Scientist: The target is a bacterial CinA C-terminal domain-containing protein: MRIEAVIGHLLKEKHASVAVAESCTGGLISHLLTQVPGSSDYFLFGAITYSNASKIKVLGVLPETLKNYGAVHEQTAKEMAEGVRRLAESTYSVSTSGIAGPDGGTPEKPVGTVCIGIATPKGSHGYRFCFPSDTREANKRIFAIAALELLYKELISYP

The starting design is an 86-residue minibinder: MSEEYRKKIEAVVEAVKNGEEPYDALAILMAFLAGDDSISVEQLKEDIYSVFSEYLGGDREEFRRVFGVSFDPETNTLAITYEPPR

The two are predicted to dock like this:
């Protein structure tokens, strides 16, 4: 069973909803979640905030966060998730900001680096991963899978 | 947890044994371990090695070439590298 279908089932059981804030994944997380029949019951909103200006204006990411840490950082991803959860009034949210390549990497944040935010009624968290670098398309998929797995973990943490 | 963790490691190994890229399984495994302090990076390496050893004939040098796992506390980053077996 695909993870997005399991997530949809869990959200329905909990009478809960989800919103998504994407940058590097370009809408792929939202696409996967909405491929599940009946996803309109729990999927409320997706934003593709591909510029720093859109992260600030749409999601309320702090300008200081972008100045101090950049777009690819766990604090930025955390604020993206918090912002979309607040905007959509969803129960949960997930966000992605990362470097799918083939360009854009640095020694500190190489291609394959992604930061993922999760926001819930109990709080929010930011995560950072560096996956084996692959094609841009594969990296986007890998980032989306990691984001969905983190959301799944959050959903199974409470009865 | 231990059963679910073991299944995620087995998915990585099965992809490699079948000549497939393990990156989806690796992403799932890394996300599963995020924020979980019960399994250290060293324990993760040994757990993957134990499942891989029958496939690679117990060759720890080849295992090290195929998989790298590290955690950098300065950047709070969990990283994996992968090079297909020869």

Where do they meet?

Colleague: The structures and effects I describe are computed predictions, and real binding may differ. The binder's second helix lies against target F129, F131 and the helix spanning R141 to K153. Its second strand pairs with the target's backbone at C130.

Scientist: I'm thinking about K to E at position 7, L to A at 33 and I to V at 80 in the binder. Worth it?

Colleague: Probably, yes. A gain in binding is predicted, and this becomes the working design. V80 keeps isoleucine's backbone hydrogen bond to target C130 and its packing against P132. Position 7 makes no steady contact, and 33 still only grazes target K153. Nearby packing shifts, but nothing clearly explains the gain.

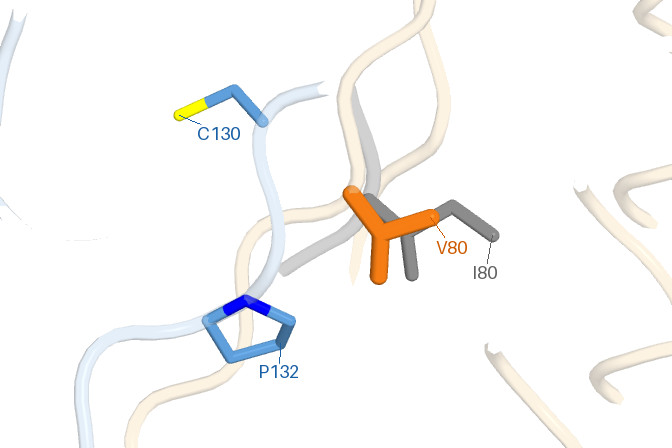
I to V at 80 beside target C130 and P132, with the old side chain gray, the new orange and target residues blue. In every panel, a dashed line is a polar contact in that particular model; a bond that most other predictions lack is treated as absent in the text.

Scientist: Imagine a mutant differing only by D to E at 24, F to Y at 32 and V to M at 80. How would its affinity compare?

Colleague: Much higher, by prediction, so all three carry forward. The longer E24 keeps the salt bridge to target R141 and adds packing against R141 and I145. Position 32 trades contact with target Y152 and a backbone bond to K153 for packing against E149 and K153. M80 loses contact with target P132. The helix's new packing may be responsible, though no change is isolated.

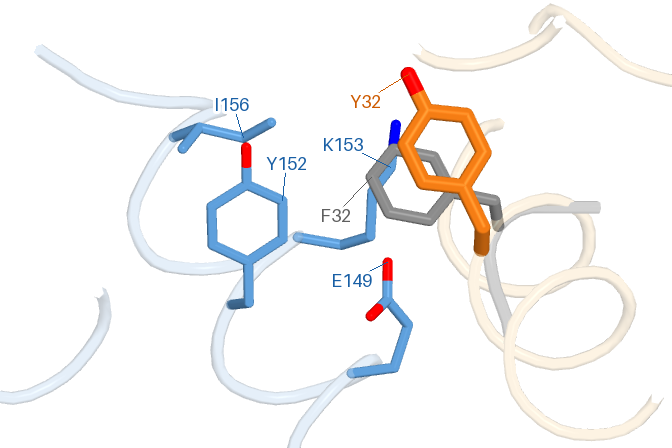
F to Y at 32, with target E149, Y152, K153 and I156.

Scientist: What are L to Y at 78, A to I at 79 and Y to R at 82 likely to do?

Colleague: Likely nothing to predicted binding, so the working design stays. Y78 preserves the backbone bonds to target R128 and C130, I79 rests more fully against C130, and R82 adds a salt bridge to target D134. Extra contacts need not bring a gain.

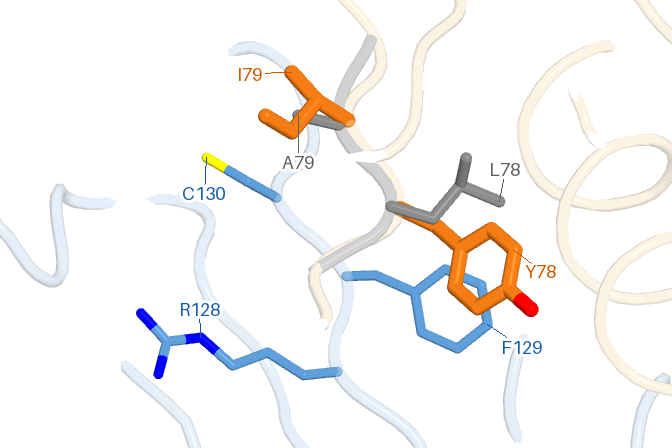
L to Y at 78 and A to I at 79, with target R128, F129 and C130.

Scientist: Are Y to R at 23, A to M at 27 and T to M at 77 deleterious?

Colleague: Yes, severely so in the prediction. R23 gains a salt bridge to target D134 but loses I142, and M77 gives up threonine's hydrogen bond to target R128. M27 touches more of the target than alanine, yet binder A31 loses target E149 and L150, suggesting that the bulk displaces the helix.

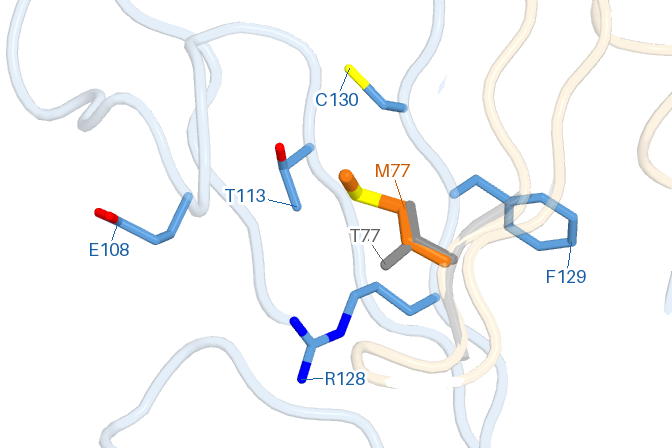
T to M at 77, with target residues including R128, F129 and C130.

Scientist: Would E to L at 24, I to S at 28 and A to L at 31 hurt the binder's grip?

Colleague: Yes, predicted binding weakens greatly. The mutant cannot be placed reliably, so I can only reason from the working design. Leucine at 24 cannot form the salt bridge to target R141, serine offers I145 less nonpolar surface, and leucine at 31 may crowd target A146, E149 and L150.

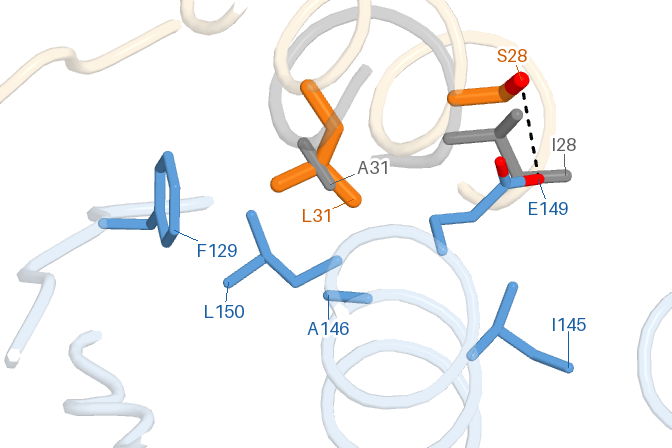
A to L at 31 and I to S at 28, with target F129, I145, A146, E149 and L150.

Scientist: Is it worth trying E to Y at 21, Y to V at 32 and N to E at 76?

Colleague: Probably not; binding is predicted to fall sharply, with no dependable arrangement. Removing the acid near target D134 looks harmless, but valine may not reach target E149 and K153 as tyrosine does. At 76, a hydrogen bond partner of target E74 becomes a charge that could repel it.

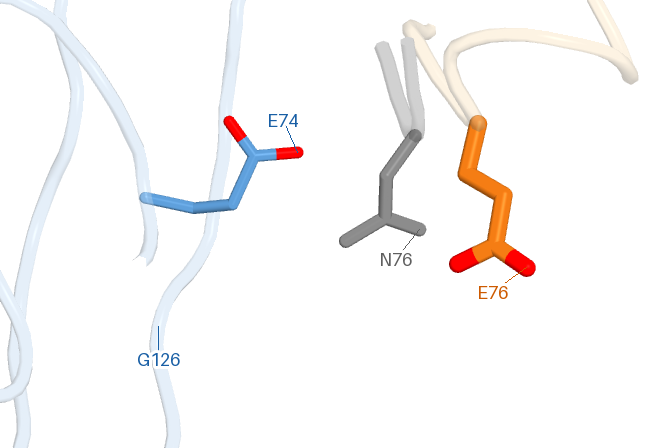
N to E at 76, with target E74 and G126.

Scientist: Picture the working design with I to F at 48, P to E at 73 and M to V at 80. How does its affinity compare?

Colleague: Higher affinity is expected, and this becomes the working design. V80 keeps the backbone bond to target C130 and adds packing against F131 and P132, while binder L26 also reaches P132. That snugger fit may help. Positions 48 and 73 have no lasting target contact, though they could act through the binder's fold.

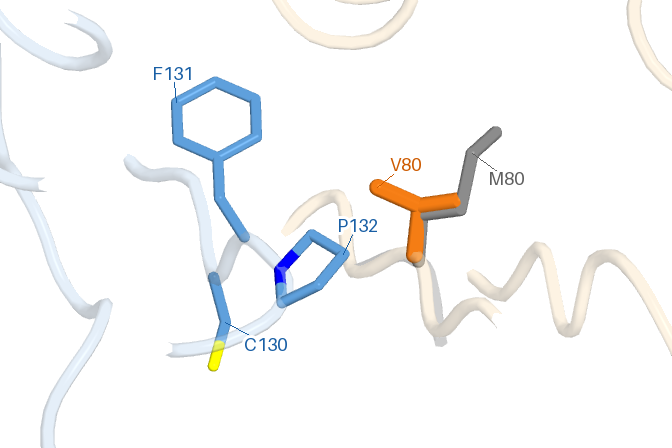
M to V at 80, with target C130, F131 and P132.

Scientist: What should I expect from Y to F at 32, L to Y at 78 and A to T at 79?

Colleague: Little difference in predicted binding, so they are not kept. F32 still lies against target E149 and K153, suggesting that the hydroxyl is dispensable. Y78 maintains the strand pairing, and T79, like alanine, only brushes target C130.

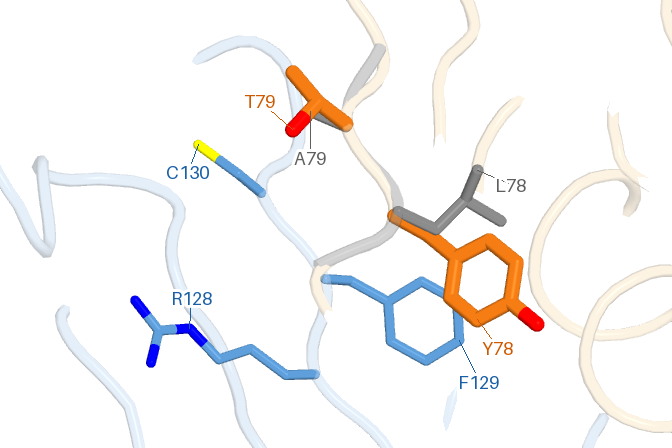
L to Y at 78 and A to T at 79, with target R128, F129 and C130.

Scientist: Is a mutant with E to K at 4, N to E at 76 and A to F at 79 deleterious?

Colleague: Yes, predicted binding drops steeply. K4 loses glutamate's hydrogen bond and packing with target Y152. E76 puts a like charge beside target E74 in place of a hydrogen bond, and binder D36 loses its salt bridge to target K153. These losses plausibly outweigh F79's added packing against target C130.

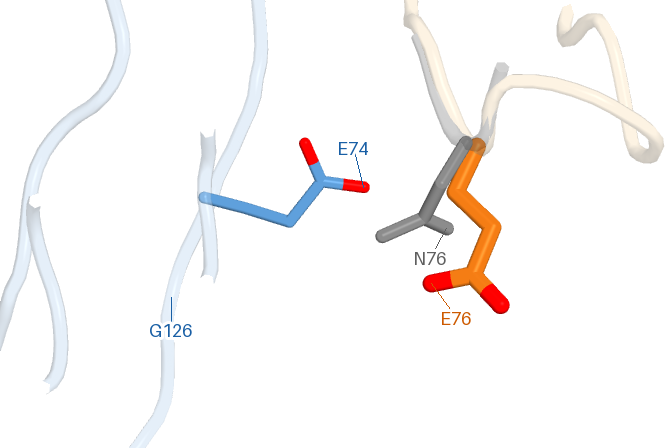
N to E at 76, beside target E74 and G126.

Scientist: Would Y to E at 32, T to V at 77 and V to I at 80 loosen the grip?

Colleague: Yes, a much weaker grip is predicted. E32 replaces ring packing with an acid near target E149, which also loses its salt bridge to binder K8. V77 lacks the hydroxyl to bond with target R128, and I80 loses the backbone bond to target C130. Isoleucine makes that bond in the starting design, so it may not be at fault itself.

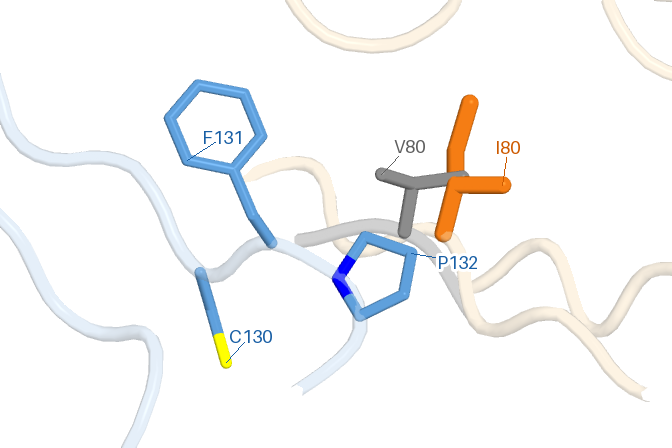
V to I at 80, with target C130, F131 and P132.

Scientist: How about E to W at 24, G to Y at 35 and T to D at 75? Worthwhile?

Colleague: Probably not; a large loss is predicted, and the binder's placement is uncertain. Tryptophan cannot keep the salt bridge to target R141. Glycine 35 skims target Y127, L150 and K153, where a ring may not fit, and D75 would bring an acid near target E74.

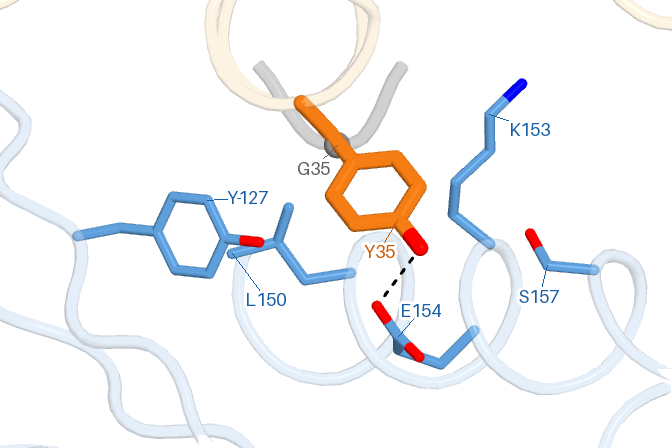
G to Y at 35, with target residues including Y127, L150 and K153.

Scientist: Suppose only Y to F at 32, V to L at 69 and L to F at 78 differ. How would affinity compare?

Colleague: Predicted affinity is comparable, and the working design stands. F32 retains tyrosine's packing partners, while 69 still has no steady contact. F78 keeps leucine's backbone bonds and contact with target F129, which may explain the tolerance.

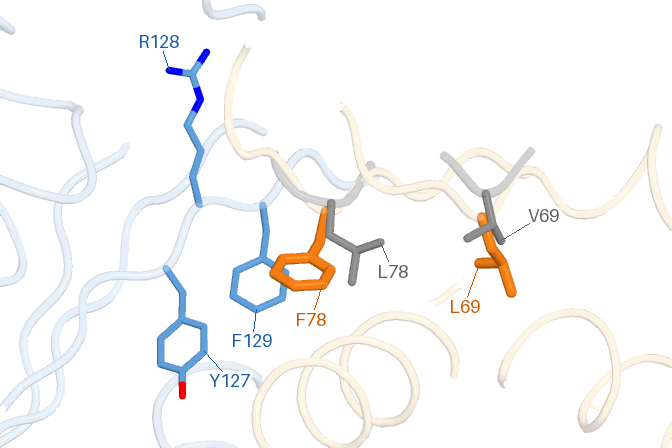
L to F at 78 and V to L at 69, with target Y127, R128 and F129.

Scientist: What are E to A at 4, A to I at 27 and T to K at 75 likely to do?

Colleague: Diminish binding greatly, according to the prediction, which gives no trustworthy complex. A4 cannot supply glutamate's hydrogen bond to target Y152, and isoleucine may be too bulky where A27 meets target F131. Binder T75 has only glancing contacts, so its part is unclear.

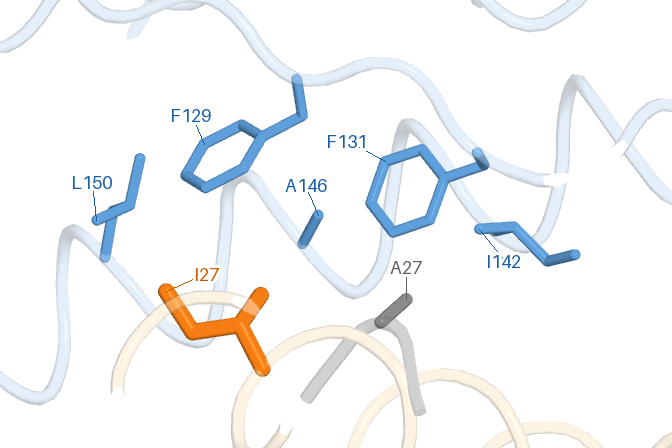
A to I at 27, with target F129, F131, I142, A146 and L150.

Scientist: Are E to D at 24, Y to L at 32 and L to V at 78 deleterious?

Colleague: Yes, strongly, in the model, and the new contacts cannot be read with confidence. Each side chain shrinks, possibly costing packing against target I145, K153 and F129, respectively. Aspartate does reach target R141 in the starting design, so I would not assume that the salt bridge breaks.

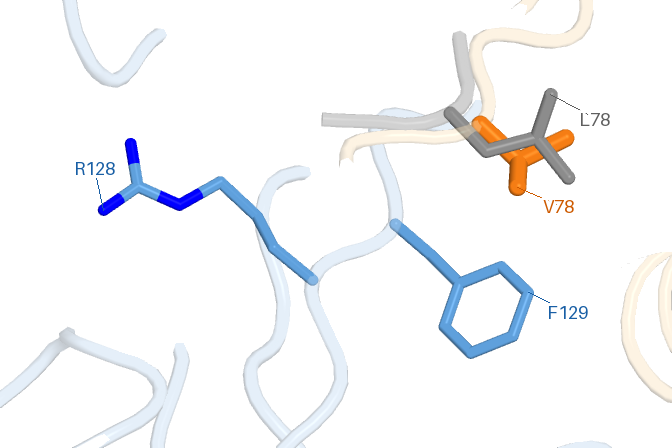
L to V at 78, with target R128 and F129.

Scientist: Would E to Y at 21, I to K at 28 and Y to R at 32 hurt its hold?

Colleague: Yes, far weaker binding is expected, with no settled placement. Positive charges near target E149 sound attractive, but they replace binder I28 and Y32, whose nonpolar surfaces cover target I145, E149 and K153. That packing may matter more. The role of Y21, near target D134, is unresolved.

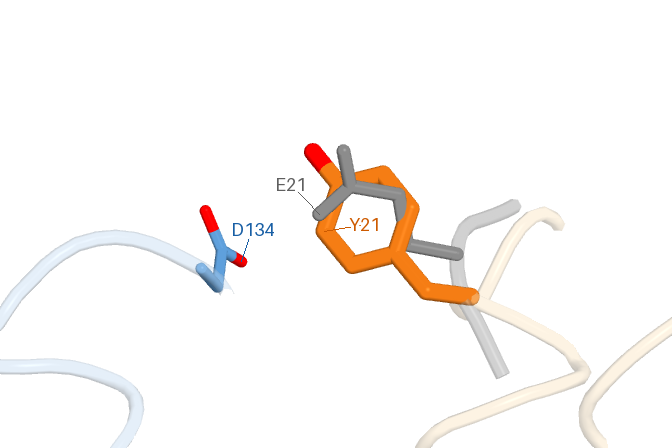
E to Y at 21 beside target D134, with the mutant laid onto the working design's pose.

Scientist: I'm considering I to A at 28, Y to F at 32 and A to F at 34. Worth it?

Colleague: Not for binding; no change is expected, and they are not kept. A28 retains only light contact with target I145 and E149, F32 preserves the ring's packing, and F34 meets target Y127 and F129 as alanine does. Either each is tolerated or their effects cancel.

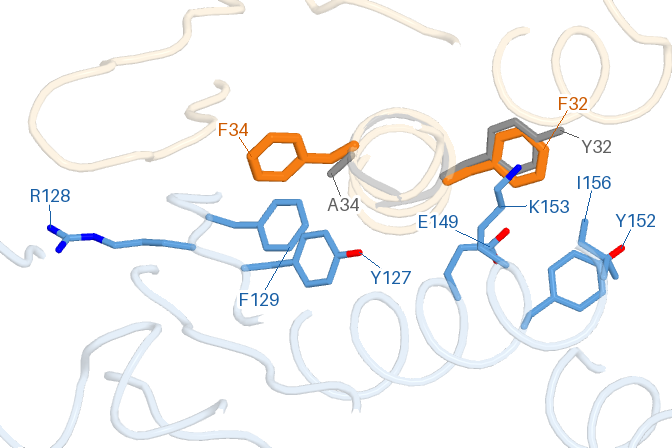
Y to F at 32 and A to F at 34, with target residues including Y127, F129, E149 and K153.

Scientist: Which design comes out best?

Colleague: The working design, predicted to bind far better than the start, with E7, E24, Y32, A33, F48, E73 and V80: MSEEYREKIEAVVEAVKNGEEPYEALAILMAYAAGDDSISVEQLKEDFYSVFSEYLGGDREEFRRVFGVSFDEETNTLAVTYEPPR

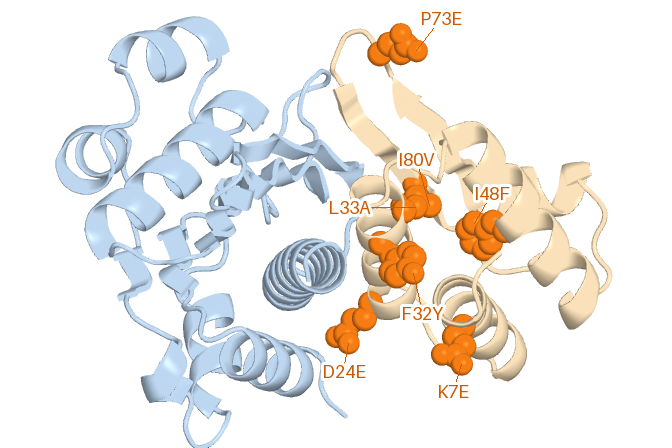
The whole final complex, with the target pale blue, the binder pale orange and side chains differing from the start as orange spheres.

Scientist: So what does this target want from a binder?

Colleague: Changes come in groups, so individual preferences are inferences. On the binder's helix, the predictions favor glutamate at 24 for target R141, an aromatic ring at 32 against target E149 and K153, and small residues at 27 and 31. On its strand, they favor backbone pairing with target R128 and C130, leucine or an aromatic at 78, and probably valine at 80, though methionine also serves. They also favor keeping the hydrogen bonds from binder E4, N76 and T77 to target Y152, E74 and R128, respectively.

The predictions argue against bulk at 27, 31 or 35, charges at 28 or 32, losing the acid at 24, and placing an acid beside target E74.